The starting design was a nanobody (VHH) for which modelling found no reliable position on its target, the large subunit of a Bacteroidota 2-oxoglutarate carboxylase, possibly represented here by a single domain. All structures and binding outcomes were computed, not measured.

Target sequence: MAKKNKDLVDFAVTARKYRTKLTTKYNQRKPWIDPNPYEIQSIIPGTIIEVFVKEGEVVQEGDPLLILEAMKMMNHIQMPFTAKIKKINVNVGDKIPKDMSMIELEAADEDDDEENQ

Starting nanobody: QVQLQESGGGLVQPGGSLRLSCAASGLYFEYYSMGWFRQAPGKEREFVAMIRGARGSTDYADSVKGRFTISRDNGKNTVYLQMDSLKPEDTAVYYCAAGRGVSRRDTGPSAFDSWGQGTQVTVSS

Modelled complex:
């Protein structure tokens, strides 16, 4: 538990301080003003560490999509809204550039039974 | 590259219970869907139960609903199958499987990426 202090403190600081400041500055920098909401693009170059979803799957807002390692940070990319995975353009181990379409989405209306209830 | 190891199989009388365990290696276990399949002699491997990553929702084959319960302990990287009210037709080799998909509905064996070696369950007088 005490040596776990570093892990717990690092987690809490990363989750709260960095998310708050990075989210504020990042959102004010305008890359989100006009993106295609049905594309999950890389915002920085990095390496794909894990992919948690499959094509054809309806994924709910907040669920994990993939992990992108960039600048020694593990960036957990989450689903931005409930939608269906149309296509996955990346594989684990890929080194990808900035502004690459990693995952394409499509409307989930046809198979969205769990959420529509 | 998730590696899976089943345990807990054995011989049990009809109406008895067993609890299977599957230890998984690898990072991010809590996001992977886990399943149990079984294969009786001369038959194809069939779906038994699945517990999805992230939200932990479950699905069961009709033949085991109400009798089997799948669960997971993400702190121990382990998935369990509690089997109650066992019948002779439950006799099979039981396999643990892991795959991507946080809300997937496909329960076929091709939907899973990693498999264990299997553990024998025999229900007999």
């Amino acid at each position: 538990m005490a040596k776990k202090n570093k892990d717990l403190v690092d987690f809490a600081v990363t989750a709260r301080k960095y998310r708050t400041k990075l989210t504020t500055k990042y959102n004010q920098r305008k890359p989100w003003i006009d993106p295609n909401p049905y594309e999950i693009q890389s915002i920085i170059p990095g390496t794909i560490i894990e992919v948690f979803v499959k094509e054809g799957e309806v994924v709910q807002e907040g669920d994990p999509l993939l992990i992108l390692e960039a600048m020694k940070m593990m960036n957990h990319i989450q689903m931005p809204f409930t939608a269906k995975i149309k296509k996955i353009n990346v594989n684990v181990g890929d080194k990808i550039p900035k502004d690459m379409s990693m995952i394409e989405l499509e409307a989930a209306d046809e198979d969205d039974d769990e959420e529509n209830q | 590259q998730v590696q899976l190891q089943e345990s807990g199989g054995g011989l049990v009388q009809p109406g008895g219970s067993l609890r299977l365990s599957c230890a998984a290696s690898g990072l991010y276990f809590e996001y992977y869907s886990m399943g149990w399949f079984r294969q009786a002699p001369g038959k194809e491997r069939e779906f038994v139960a699945m517990i999805r990553g992230a939200r932990g929702s479950t699905d069961y084959a009709d033949s085991v609903k109400g009798r089997f319960t799948i669960s997971r302990d993400n702190g121990k990287n382990t998935v369990y199958l509690q089997m109650d009210s066992l019948k002779p037709e439950d006799t099979a080799v039981y396999y643990c499987a892991a795959g991507r998909g946080v809300s997937r509905r496909d329960t076929g064996p091709s939907a899973f990426d990693s498999w264990g070696q299997g553990t024998q369950v025999t229900v007999s007088s």

Residues were numbered sequentially along each chain, not by an antibody scheme. All substitutions were in the nanobody, and each variant was built from and compared with the best design so far, termed the template.

Together, S33N in CDR1 and R104S and D113E in CDR3 were predicted to improve binding. The nanobody now adopted a defined pose, in which the longer Glu113 formed a salt bridge with target Lys54. Ser104 only grazed target Glu57, and Asn33 made no persistent contact. No single substitution could be credited, and all three entered the template.

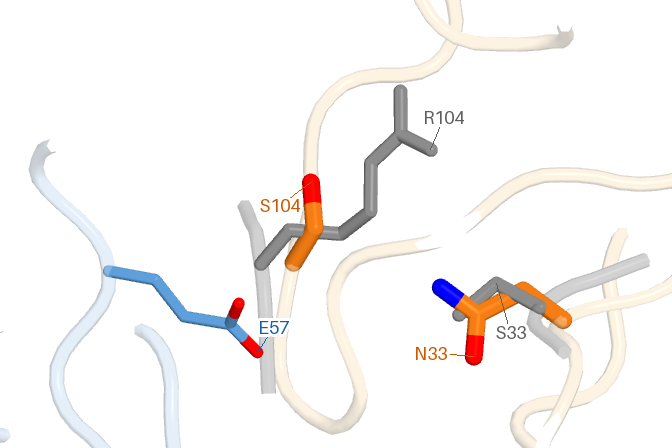
R104S and S33N with target Glu57; in close-ups, old side chains are gray, new ones orange and target residues blue. Throughout, dashed lines are the polar contacts of just the one model drawn; some don't hold up in repeat predictions, and the text doesn't count them.

The CDR3 combination R100T, G101Y and S104Y was predicted to impair binding severely. In the template, Arg100 lay against target Phe52 and Lys54, and Gly101 shared a main-chain hydrogen bond with that phenylalanine. The variant could not be placed reliably, perhaps because tyrosine crowded the point where the backbones met.

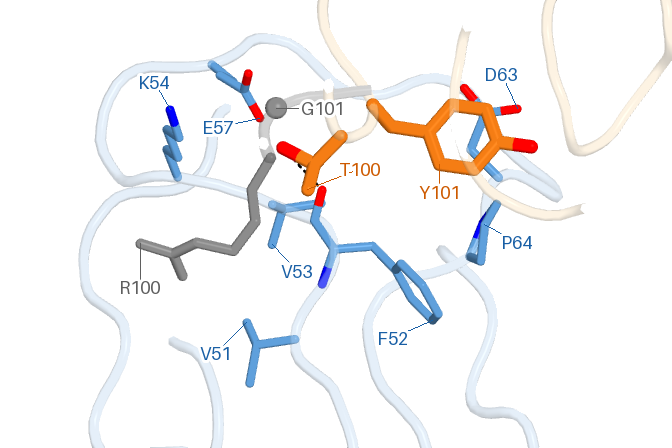
G101Y and R100T with target Phe52, Val53, Lys54 and nearby residues.

A54I, in CDR2, improved predicted binding and was kept. Alanine had only brushed target Asp63, whereas isoleucine rested against target Pro64. The larger aliphatic group probably covered a nonpolar ring that the methyl group could not reach.

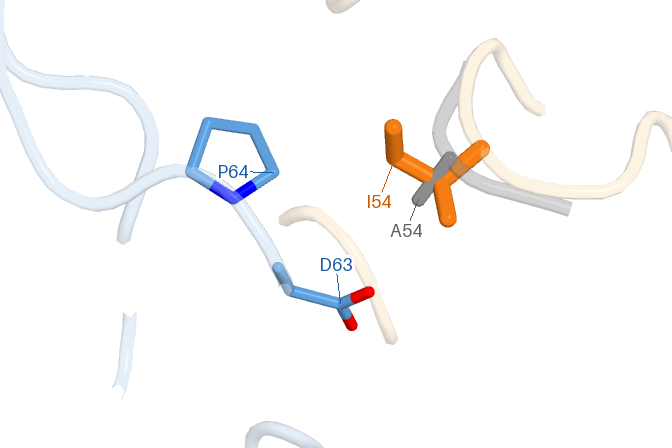
A54I beside target Asp63 and Pro64.

Predicted binding was impaired by G101D, which was discarded. Aspartate touched target Lys54, but the main-chain bond to target Phe52 was lost and the carboxylate lay near the like-charged target Glu57. Binder Val102 also lost contacts with target Val53 and Glu57. New bonds from binder Tyr31 and Arg100 to target His76 and Glu50, respectively, apparently did not compensate.

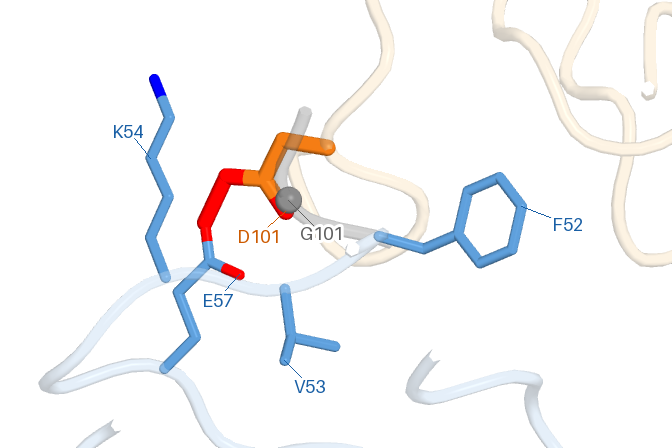
G101D with target Phe52, Val53, Lys54 and Glu57.

Combining R55P in CDR2 with V102P and S104Y in CDR3 was predicted to impair binding greatly. Arg55 had paired with target Asp63, while Val102 had occupied a hydrophobic target patch of Phe52, Val53, Val59 and Pro64. No dependable pose remained, possibly because the prolines constrained both loops while replacing useful side chains.

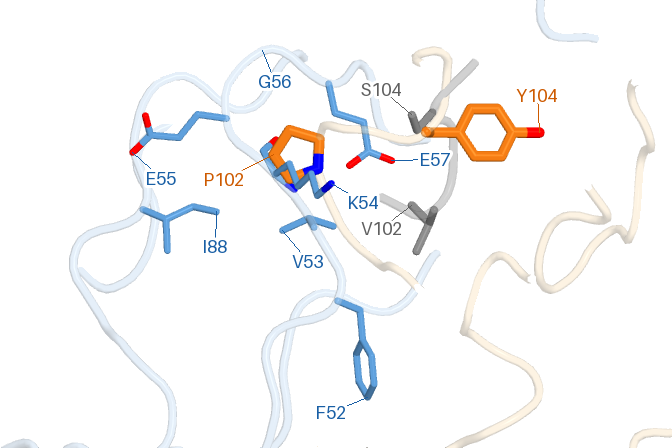
V102P and S104Y overlaid on the template's pose, with target Phe52, Val53 and Glu57.

A variant carrying Y28F in CDR1 with V102F and S103G in CDR3 was predicted to improve binding and became the template. Phe28 kept the tyrosine's contacts with target Glu50, Phe52, Ile67 and His76. Phe102 covered the hydrophobic patch and also reached target Asp63. Gly103 retained a backbone bond to target Glu57 but lost the serine's other contacts, and binder Arg105 gained packing against target Glu115. Fuller coverage by Phe102 was a plausible cause, although not an isolated one.

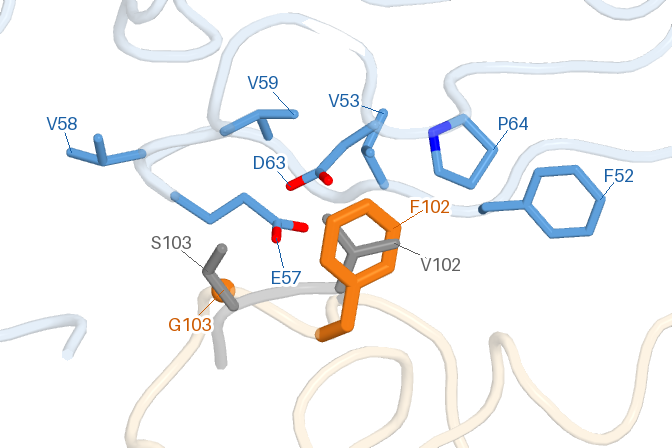
V102F and S103G with target Phe52, Glu57, Val59, Asp63 and Pro64.

Y32W in CDR1, made with F102I and S104G, strongly impaired predicted binding. Tyr32 had hydrogen-bonded to target Glu50, which tryptophan scarcely contacted. Ile102 stayed on the patch but no longer packed against target Phe52, and its backbone bond moved there from target Glu57, suggesting that the loop had shifted.

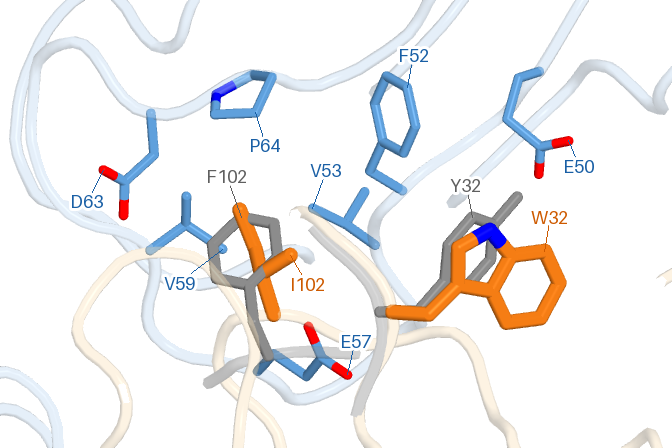
F102I and Y32W with target Glu50, Phe52, Glu57 and Pro64.

A large impairment of binding was predicted for Y32G, R100Y and F102D, and no convincing complex emerged. The substitutions removed the hydrogen-bond partner of target Glu50 and replaced the arginine lying along target Phe52 and Lys54. They also presented a carboxylate to the hydrophobic patch, where burying a charge would probably be costly.

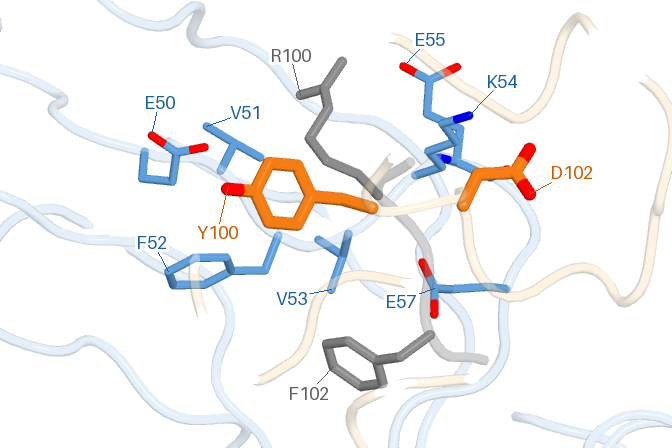
F102D and R100Y overlaid on the template's pose, with target Phe52, Val53, Lys54 and Glu57.

On its own, F102L was predicted to impair binding sharply. Leucine kept the backbone bond to target Glu57 and the contact with Pro64, but lost target Phe52, Val53, Val59 and Asp63. Hydrophobicity alone thus seemed insufficient. Because the smaller valine had reached most of these residues in earlier templates, shape probably mattered as well as size.

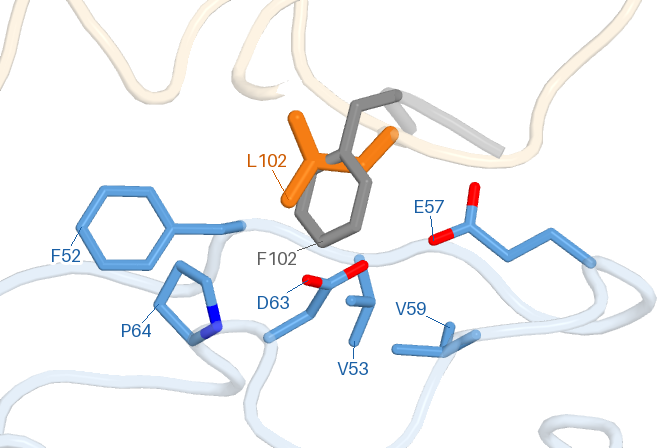
F102L with target Phe52, Val53, Val59, Asp63 and Pro64.

The reversions F28Y, G103S and E113D left predicted binding essentially unchanged and were not adopted. Tyr28 matched the phenylalanine's contacts, Ser103 added hydrogen bonds to target Glu57 and Val58, and Asp113 lost the salt bridge to target Lys54. These differences may have been minor, or may have cancelled.

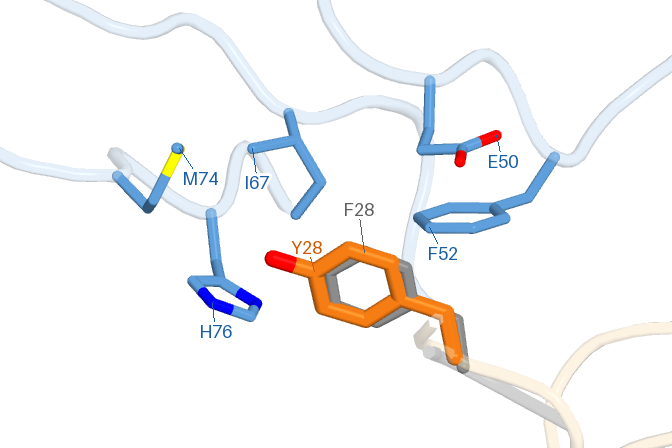
F28Y with target Glu50, Phe52, Ile67 and His76.

R105L, in CDR3, was predicted to have little effect on binding, and the template kept arginine. That residue had touched target Glu115 and Asn116 and bonded to the Glu115 backbone, whereas leucine found no lasting partner. These contacts with the target's acidic tail therefore appeared dispensable.

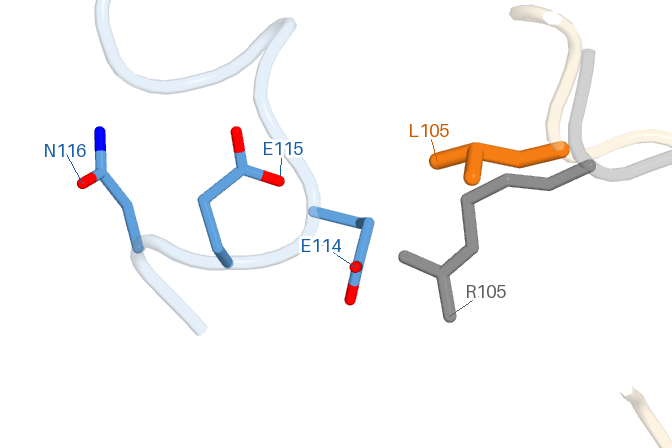
R105L with target Glu114, Glu115 and Asn116.

Introducing F28L and Y31V in CDR1 alongside E113W was predicted to impair binding substantially, leaving the pose uncertain. Phe28 and Tyr31 had both leaned on target Phe52, with Tyr31 also meeting target Pro64. Losing both rings may have unseated CDR1, although the salt bridge to target Lys54 was removed at the same time.

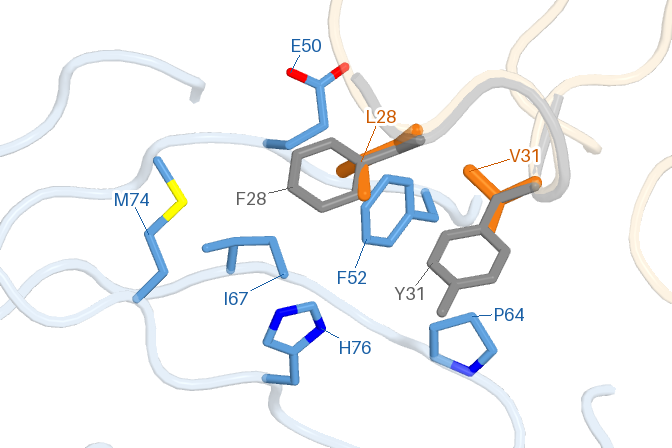
F28L and Y31V overlaid on the template's pose, with target Phe52, Pro64, Ile67 and His76.

The single substitution Y31R greatly impaired predicted binding. Like tyrosine, arginine lay against target Phe52 and Pro64, so the contacts did not explain the result. A flat ring may have suited these nonpolar surfaces better than a flexible, charged chain.

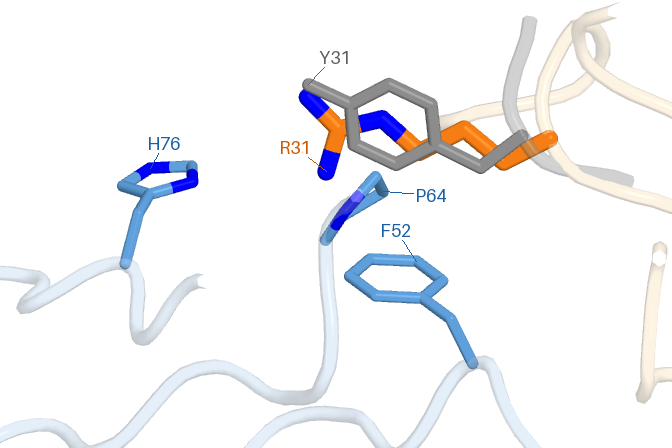
Y31R with target Phe52, Pro64 and His76.

With S57A in CDR2, G101V and E113D, binding was predicted to be severely impaired. Binder Ala57 gained a contact with target Gln117, while Asp113 lost its salt bridge. Val101 pressed against target Phe52, Val53 and Lys54 but lacked the glycine's main-chain bond. Binder Phe102 took over that bond and released target Glu57 and Val59. As with G101D, a side chain at position 101 seemed to displace the loop.

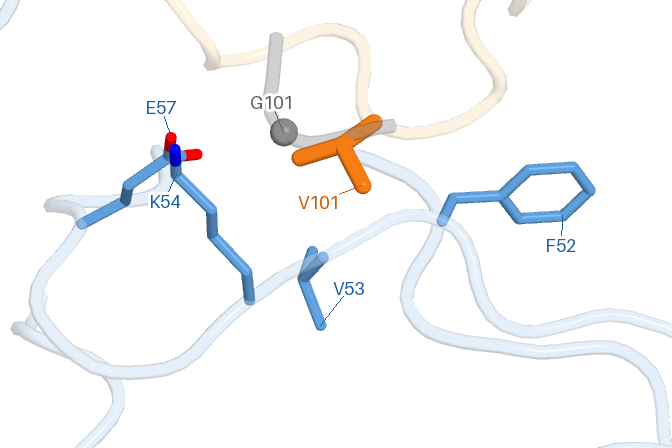
G101V with target Phe52, Val53, Lys54 and Glu57.

Y31S, F102L and R105L were jointly predicted to impair binding heavily, and the nanobody had no well-defined placement. Two rings that had covered target Phe52 and Pro64 were gone. Given the earlier single substitutions, their loss was a likelier cause than the loss of Arg105.

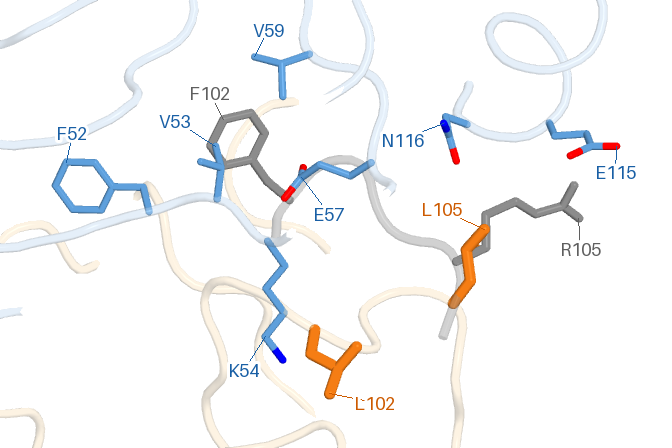
F102L and R105L overlaid on the template's pose, with target Phe52, Val59, Glu115 and Asn116.

The set Y32I, R100F and G101I impaired predicted binding by a wide margin and gave no trustworthy pose. Ile32 could not replace the tyrosine's hydrogen bond to target Glu50, and Ile101 put a branched side chain where glycine had approached target Phe52. Crowding there would fit the other variants at position 101.

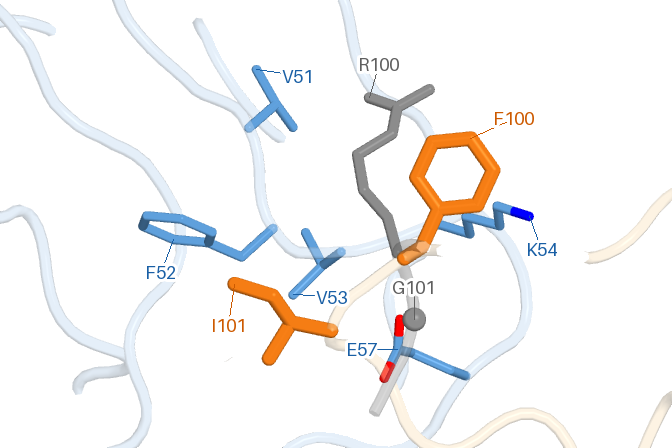
G101I and R100F overlaid on the template's pose, with target Phe52, Val53 and Lys54.

R100I made no appreciable difference to predicted binding and was not carried forward. Isoleucine contacted target Phe52 and Lys54 just as arginine had, suggesting that this position contributed through aliphatic packing more than through charge.

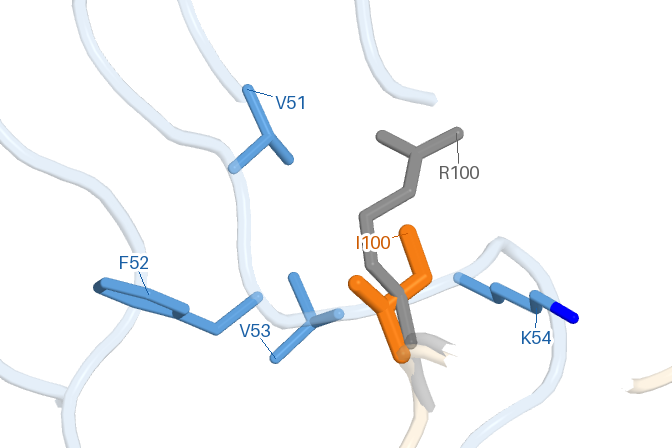
R100I with target Val51, Phe52, Val53 and Lys54.

The best design overall carried Y28F, S33N, A54I, V102F, S103G, R104S and D113E. Its interface was confidently modelled, and the substitutions together were predicted to improve binding greatly over the start.

Final nanobody: QVQLQESGGGLVQPGGSLRLSCAASGLFFEYYNMGWFRQAPGKEREFVAMIRGIRGSTDYADSVKGRFTISRDNGKNTVYLQMDSLKPEDTAVYYCAAGRGFGSRDTGPSAFESWGQGTQVTVSS

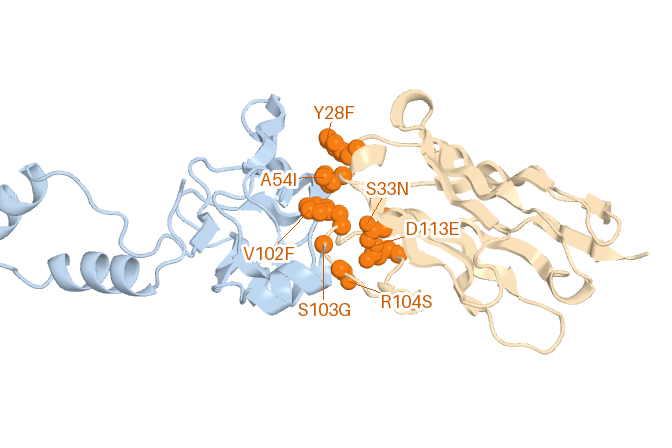
The final complex, with the target pale blue, the nanobody pale orange and side chains differing from the start as orange spheres.

Overall, the predictions favored a binder that surrounded target Phe52 and Pro64 with well-fitted nonpolar groups. This meant phenylalanine at binder position 102, tyrosine at 31, either of those rings at 28, and an aliphatic side chain such as isoleucine at 54. They also favored Gly101, which apparently let the CDR3 backbone hydrogen-bond to target Phe52 and Glu57. At the acidic rim, binder Tyr32 and Arg55 met target Glu50 and Asp63, respectively, and binder Glu113 paired with target Lys54, although none of the three was tested alone. The binder was more tolerant at position 100, which accepted arginine or isoleucine, and at 105, which accepted arginine or leucine. The predictions argued against adding a side chain at 101, removing the ring at 31, or placing leucine at 102; isoleucine, proline and aspartate at 102 were also disfavored, but only on the evidence of combined substitutions.